# Editing a minibinder against a plant mitochondrial translocase subunit

The target is a mitochondrial import inner membrane translocase subunit from flowering plants (Mesangiospermae). Its binding site spans two helical stretches and the loop between them, and a 79-residue minibinder lays two helices of its own against this surface.

Target sequence: MDSSLNSAELQHFISQEKEKAMVNEMVAKLTTVCWDKCITSTPGSKFSSSESTCLSNCAQRYMDMSLIIMKRFQSMQ

Starting binder sequence: SERLRRELAGRHLRELAAILAEFFLEKLREYEAAQAAAPDAGDEEREAAERQARRDIVDKFVELIQRIYAFEHELRMAN

Predicted structure:
């Protein structure tokens, strides 16, 4: 069987697994940080408008950094 | 109590983080496929696509956090 599949395909697989792990950690941190920052009282049935705005702004800041980091990582490859 | 709130939030945030991470990876793949399909797109068009992908992810995040918020409310009402 053709063993040339191993090196290039393995490098690609490892890169994909690293990207998944990076995204998982970033999302977990995004969720934890934004919850701790924005949800400071006992939950009601719905967000207050200030809680919703806080979560949206917090997520936007983290998403900006995440996309930038991903682009840099891909351009370095 | 604050301790109970932190404990419940930690469990549910981990569950939703997995869902959101999958959604984030899907949006990233869609963005990359769109860039590969139109490699002659200008900088403004690429930035607009990035802004749209970011908006979609933020909207999903807020939706998922609302689900935890409502679930914790229902737990309080049940007890």
């Amino acid at each position: 069987m053709d063993s040339s599949l191993n090196s290039a395909e393995l490098q690609h697989f490892i890169s994909q697994e690293k990207e998944k792990a990076m995204v998982n950690e970033m999302v977990a941190k995004l969720t934890t940080v934004c919850w701790d920052k924005c949800i400071t009282s006992t939950p009601g049935s719905k967000f207050s408008s200030s809680e919703s705005t806080c979560l949206s702004n917090c997520a936007q800041r983290y998403m900006d950094m995440s996309l930038i980091i991903m682009k840099r990582f891909q351009s370095m490859q | 109590s604050e301790r109970l709130r932190r404990e419940l939030a930690g469990r549910h945030l981990r569950e939703l983080a997995a869902i959101l991470a999958e959604f984030f990876l899907e949006k990233l793949r869609e963005y990359e496929a769109a860039q590969a399909a139109a490699p002659d797109a200008g900088d403004e068009e690429r930035e607009a696509a990035e802004r749209q992908a970011r908006r979609d992810i933020v909207d999903k995040f807020v939706e998922l956090i609302q689900r935890i918020y409502a679930f914790e409310h229902e737990l309080r009402m049940a007890n």

Every structure and binding effect described here is computed, not measured. Each variant is built on and compared with the baseline, the best design so far, and its edits carry forward only if it ranks higher. Edits always refer to binder residues.

## p.Phe61Leu

Phe61, on binder helix 2, nestles among the target's Leu30, Thr31, Cys34, Leu55 and Ala59. Can leucine do the same job?

Prediction: The variant underperforms in silico. It yields no reliable pose, so its contacts are unknown. Leucine is also hydrophobic, but it may be too small to fill the pocket that the ring occupies.

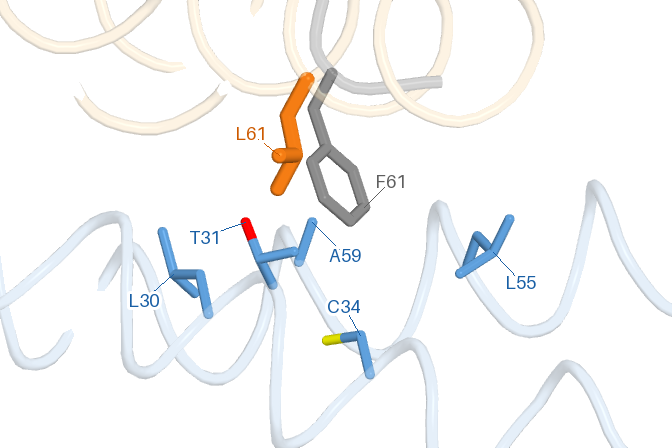
The p.Phe61Leu edit, with the old side chain gray, the new one orange, and the target's Leu30, Thr31, Cys34, Leu55 and Ala59 blue. In every panel, a dashed line is a polar contact in that particular model; only those that persist from model to model count as bonds in the text.

## p.Arg54Ile

The binder's Arg54 lies against the target's Met63 and forms a salt bridge with neighboring Asp64. What happens with an uncharged isoleucine?

Prediction: The effect is positive, and this variant becomes the baseline. Ile54 gives up the bridge and touches the target's Met63 and Leu67, a greasy patch that probably suits a hydrocarbon side chain. Elsewhere, binder Arg29 gains a salt bridge to target Glu19, while binder Val58 loses contact with target Met63.

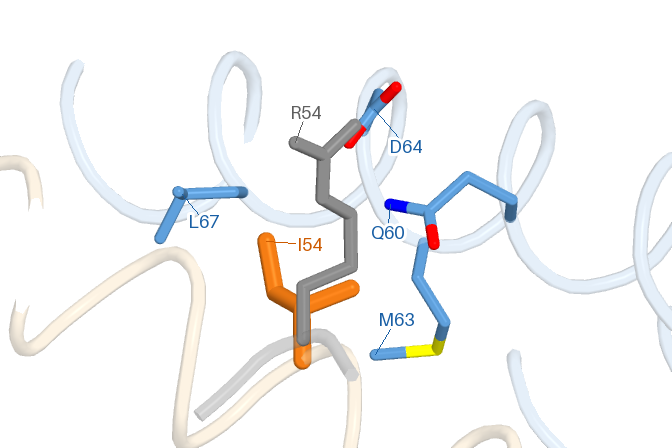
The p.Arg54Ile edit beside the target's Gln60, Met63, Asp64 and Leu67.

## p.Ala21Lys

Ala21, on binder helix 1, rests against the target's Asn24 and Val27. How does a long, positively charged lysine fare?

Prediction: This variant ranks lower. The binder cannot be placed with confidence, so the cause is uncertain. Lysine plausibly brings too much bulk and charge to a spot where the helices run close together.

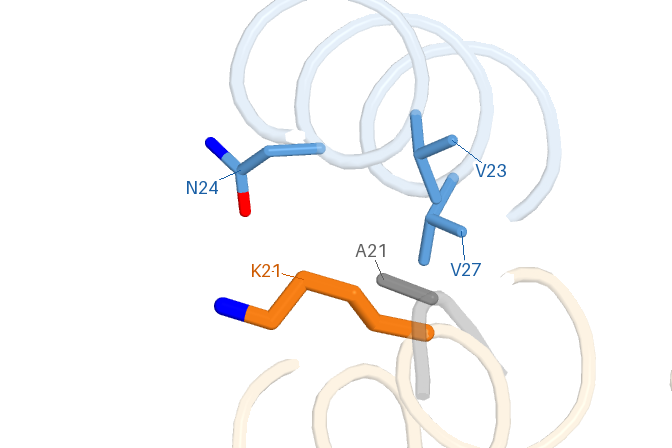
The p.Ala21Lys edit with the target's Val23, Asn24 and Val27.

## p.Ala17Met

One helical turn away, the binder's Ala17 meets the target's Val27 and Ala28. What does a longer methionine do here?

Prediction: Modelled binding is stronger, and Met17 joins the baseline. It touches the same two residues, perhaps covering their nonpolar surfaces more fully. Other contacts shift too: binder Phe24 gains target Met26, for example, and target Trp35 exchanges binder Leu13 for binder Tyr69. The benefit may therefore extend beyond the edited site.

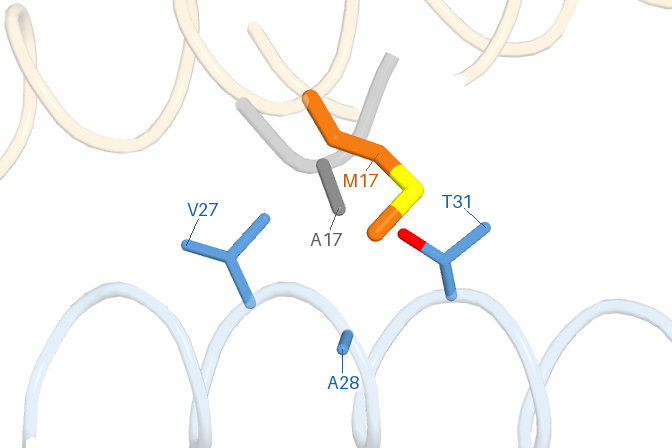
The p.Ala17Met edit near the target's Val27, Ala28 and Thr31.

## p.Ala21Ser

The binder's Ala21 now only grazes the target's Val23, Asn24 and Val27. Does adding a hydroxyl, as serine, matter?

Prediction: The edit is expected to be neutral. Ser21 forms a hydrogen bond with target Asn24, which may simply replace bonds to water. Unlike lysine, serine appears small enough to fit.

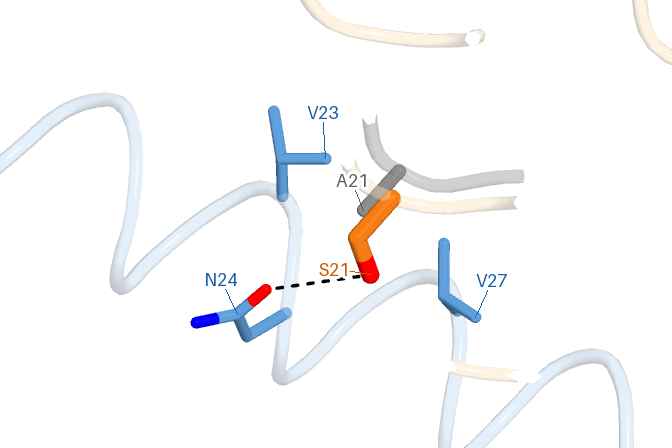
The p.Ala21Ser edit facing the target's Val23, Asn24 and Val27.

## p.Glu50Leu

The binder's Glu50 touches target Leu67 and makes a salt bridge with target Lys71. What follows from trading its charge for leucine?

Prediction: The ranking hardly moves. Leu50 keeps the Leu67 contact without the bridge, and binder Ile65 regains contact with target Phe47. The charge pair seems to contribute little, as is common for those exposed to water.

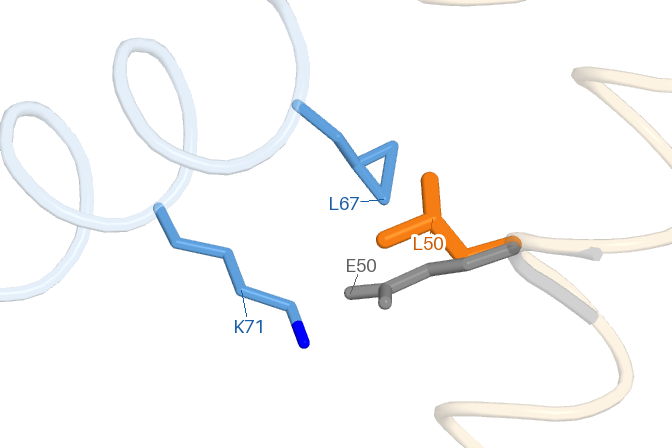
The p.Glu50Leu edit beside the target's Leu67 and Lys71.

## p.Val58Tyr

The binder's Val58 sits against the target's Ser56, Ala59 and Gln60. How does this surface respond to tyrosine?

Prediction: Computed binding is far weaker. The binder adopts a different pose, in which Tyr58 has no consistent contact with the target. The large ring probably cannot fit in the space that valine occupies.

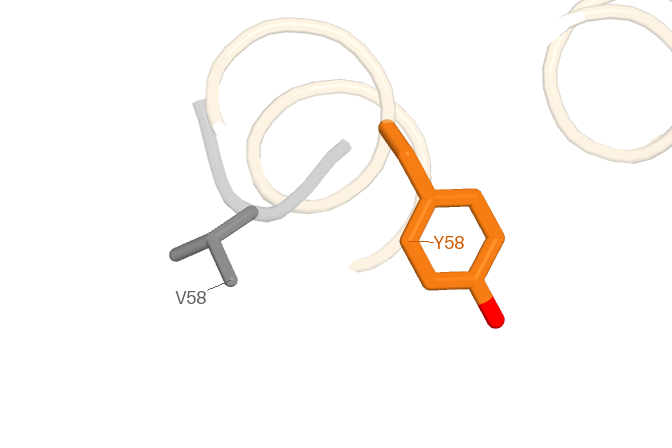
The p.Val58Tyr edit, with the old binder overlaid on the new pose and no target residue near enough to draw.

## p.Phe24Leu

The binder's Phe24 reaches the target's Val23, Met26 and Met63. Does replacing this ring with leucine make a difference?

Prediction: The variant ties with the baseline, more or less. Leu24 retains only the Val23 contact, which suggests that the ring's extra reach is dispensable.

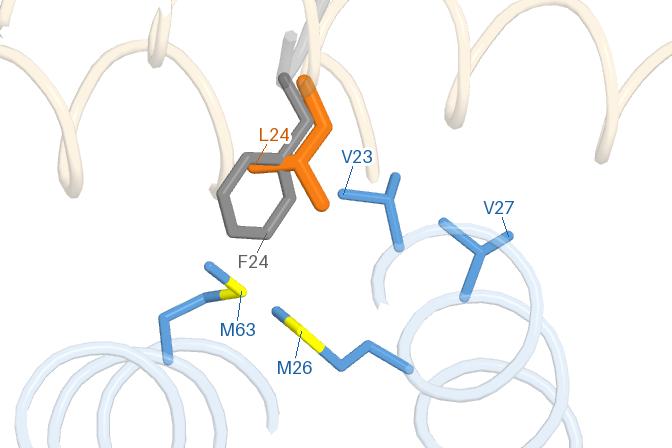
The p.Phe24Leu edit among the target's Val23, Met26, Val27 and Met63.

## p.Glu50Asp/p.Ile57Leu

Binder Glu50 contacts target Leu67 and pairs with target Lys71, while binder Ile57 leans on target Met63. What do two conservative edits, to aspartate and leucine, do together?

Prediction: Their combined effect is negative. Both new residues keep these contacts, including the salt bridge, and binder Tyr31 picks up target Lys71. The contacts do not explain the drop, and neither edit can be blamed alone.

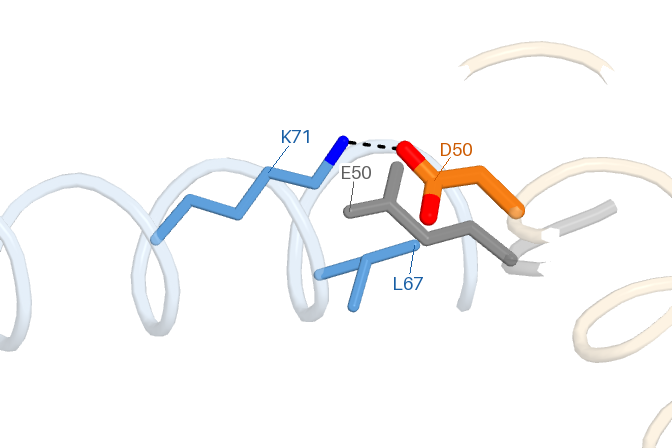
The p.Glu50Asp edit with the target's Leu67 and Lys71.

## p.Tyr69Gln

The binder's Tyr69 spreads across the target's Trp35, Ile39 and loop residues Pro43 through Phe47, hydrogen bonding to the Gly44 backbone. Can glutamine stand in?

Prediction: The edit is computed to be deleterious. Gln69 bonds to the target backbone at Pro43 and Gly44, but its packing shrinks to Pro43 and Phe47. Binder Val62 also loses the target's Phe47 and Leu55. Hydrogen bonds apparently cannot replace the ring's broad coverage.

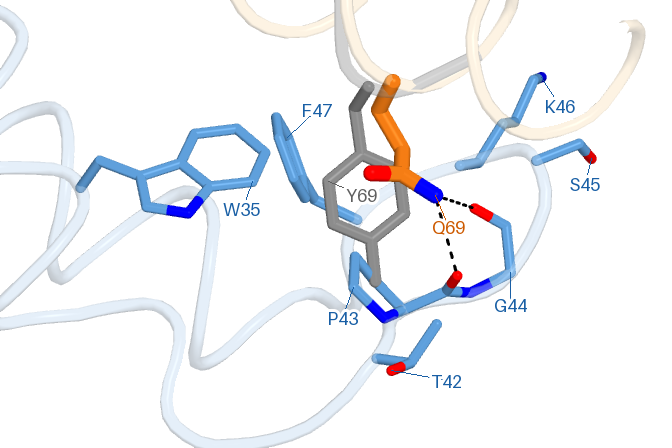
The p.Tyr69Gln edit against the target's Trp35 and Thr42 through Phe47.

## p.Ile65Met/p.Ile68Trp

The binder's Ile65 and Ile68 both touch target Trp35, and Ile65 also meets target Leu55. How do methionine and tryptophan compare?

Prediction: The pair outperforms the baseline in silico, and both edits carry forward. Met65 contacts the target's Thr31, Trp35 and Phe47, while Trp68 stays on Trp35. Flexible methionine may fit this surface better, although the variant does not separate the two edits.

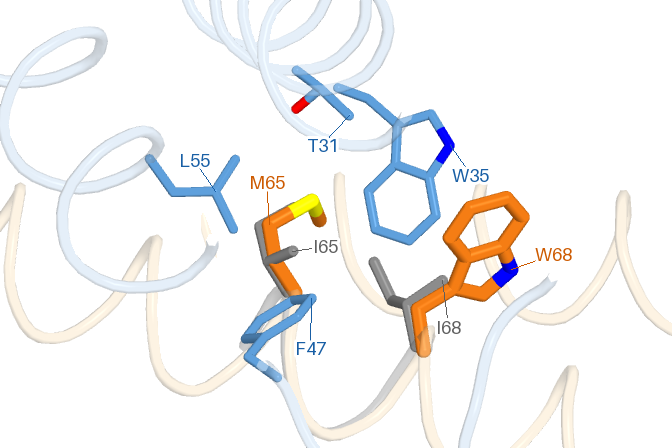
The p.Ile65Met/p.Ile68Trp edits with the target's Thr31, Trp35, Phe47 and Leu55.

## p.Trp68Gln

The binder's new Trp68 touches only target Trp35. What if it becomes a smaller, polar glutamine?

Prediction: The variant ranks higher and takes over as the baseline. Gln68 still lies against Trp35, and binder Leu13 gains contact with target Thr31. The position may be partly exposed, letting glutamine keep the contact while its amide faces water.

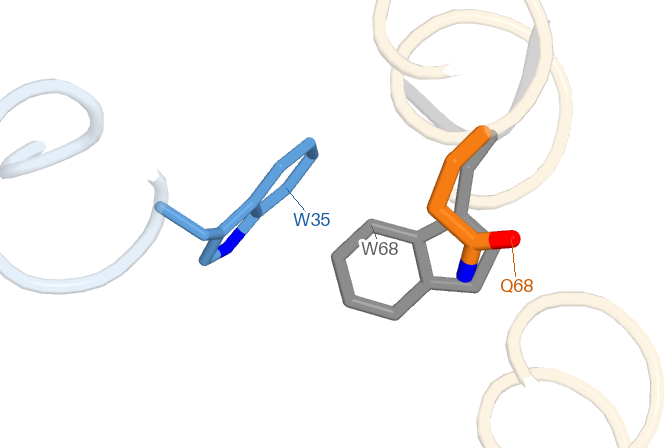
The p.Trp68Gln edit next to the target's Trp35.

## p.Arg29Lys/p.His73Tyr

Binder Arg29 now just brushes the target's Gln16 and Glu19. Binder His73 rests on the target's Gly44 and Ser45 and hydrogen bonds to the Pro43 backbone. What do lysine and tyrosine change?

Prediction: Together they are neutral in silico. Lys29 finds no lasting partner, and Tyr73 keeps the packing without the hydrogen bond. Neither original side chain appears essential.

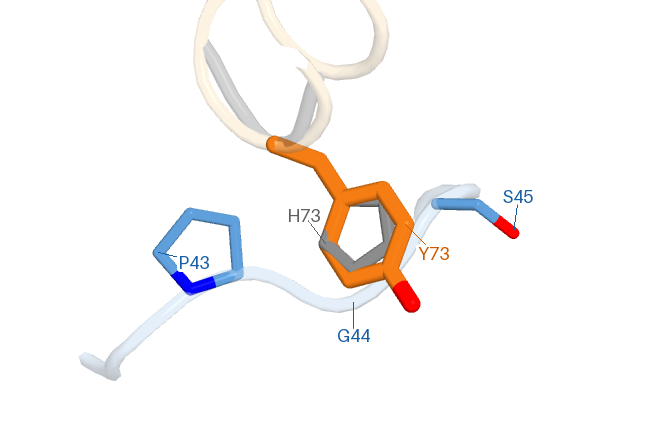
The p.His73Tyr edit beside the target's Pro43, Gly44 and Ser45.

## p.Ala21Ser, revisited

The binder's Ala21 still skims the target's Val23, Asn24 and Val27. Does serine behave differently now that the binder carries Met65 and Gln68?

Prediction: Once more, the ranking is essentially unchanged. The hydrogen bond to target Asn24 reappears, again with no evident net benefit.

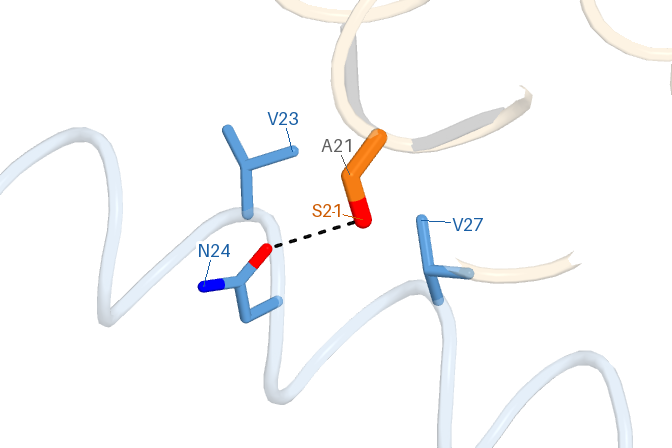
The p.Ala21Ser edit near the target's Val23, Asn24 and Val27.

## p.Phe24Ile

The binder's Phe24 continues to touch the target's Val23, Met26 and Met63. How does isoleucine, which branches close to the backbone, perform?

Prediction: Modelled binding stays about the same. Ile24 holds Val23 and Met26 but loses Met63. Taken with the leucine variant, this suggests that a medium-sized hydrophobic residue is enough.

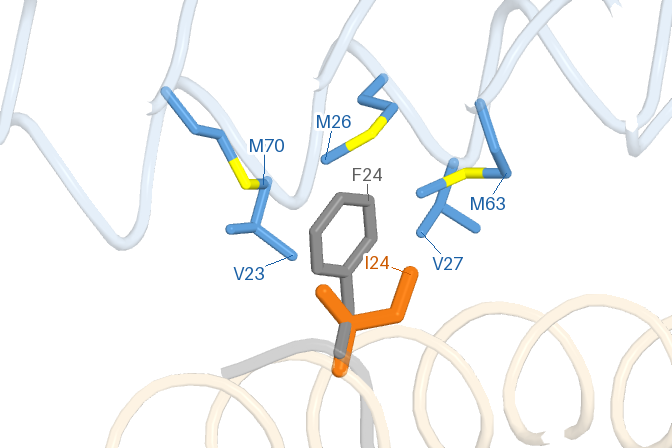
The p.Phe24Ile edit among the target's Val23, Met26, Val27, Met63 and Met70.

## p.Glu50Lys

In this baseline, binder Glu50 makes only glancing contact with the target's Leu67 and Lys71. What does reversing its charge do?

Prediction: There is no clear effect. Lys50 meets target Phe73, and new contacts elsewhere include a salt bridge from binder Glu32 to target Arg72. With glutamate, leucine and lysine all tolerated, charge at position 50 seems unimportant.

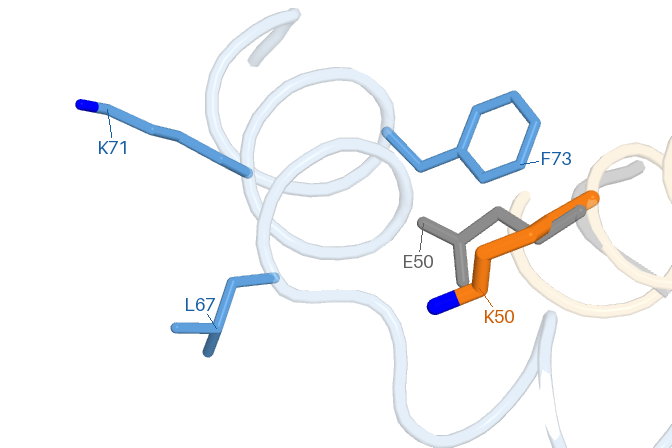
The p.Glu50Lys edit with the target's Leu67, Lys71 and Phe73.

## p.His73Tyr

Binder His73 bonds to the target's Pro43 backbone and touches Gly44 and Ser45. What does tyrosine do on its own?

Prediction: The variant ranks roughly level with the baseline. Tyr73 again keeps Gly44 and Ser45 while dropping the hydrogen bond, so the earlier pairing probably hid no effect.

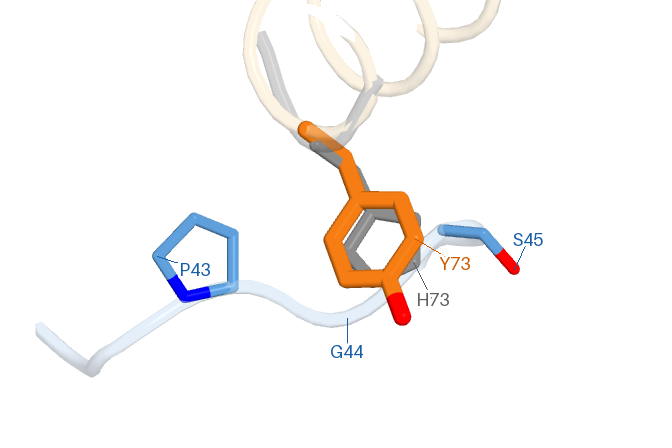
The p.His73Tyr edit along the target's Pro43, Gly44 and Ser45.

## p.His73Ala

Binder His73 offers a ring and a hydrogen bond to that same target stretch, Pro43 through Ser45. What happens when alanine removes both?

Prediction: The edit comes out neutral. Ala73 touches the target's Pro43 and Gly44, and binder Tyr69 gains a hydrogen bond to the backbone of target Thr42. Side-chain size seems to matter little here.

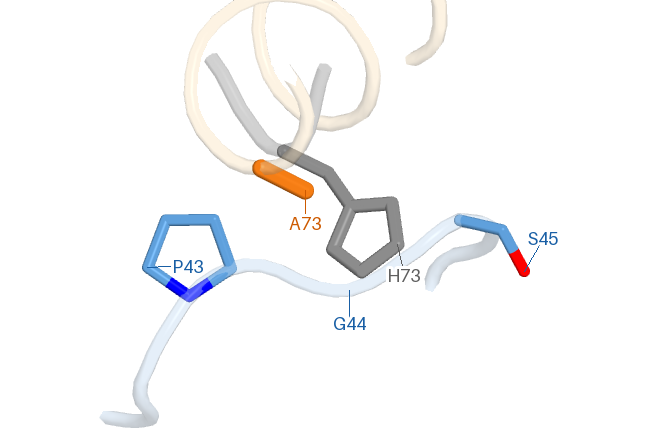
The p.His73Ala edit beside the target's Pro43, Gly44 and Ser45.

## The final design: p.Ala17Met/p.Arg54Ile/p.Ile65Met/p.Ile68Gln

The best design overall ranks far higher than the start, and its interface is predicted with confidence.

Final binder sequence: SERLRRELAGRHLRELMAILAEFFLEKLREYEAAQAAAPDAGDEEREAAERQAIRDIVDKFVELMQRQYAFEHELRMAN

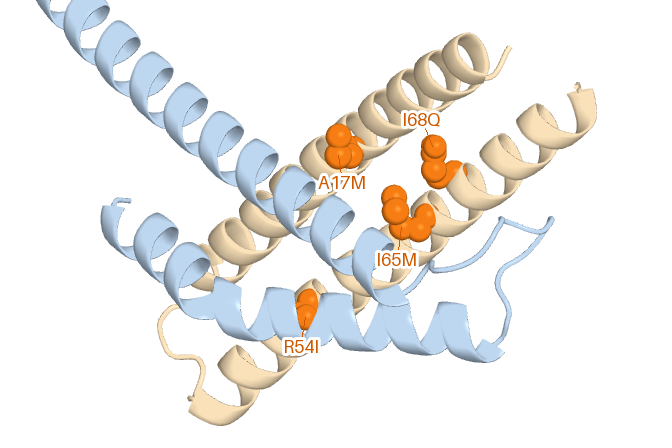
The final complex, with the target pale blue, the binder pale orange, and side chains that differ from the start as orange spheres.

## What this target wants from a binder

The predictions favor well-fitted hydrophobic packing, anchored by two aromatic binder residues. Phe61 fills the pocket around the target's Leu30, Cys34 and Leu55, and Tyr69 covers the target's loop.

Around these anchors, they favor methionine at binder position 17, over the target's Val27 and Ala28, and isoleucine at 54, beside target Met63. Near target Trp35, the preferred binder combination is Met65 with Gln68, although the methionine is never tested alone.

Binder position 24 accepts several hydrophobic side chains, while 50 and 73 tolerate varied chemistry. Individual salt bridges and hydrogen bonds are a poor guide to predicted binding. The edits to avoid are those that remove the rings at binder positions 61 and 69, combine Asp50 with Leu57, or put large side chains at 21 and 58, where the predictions favor compact residues.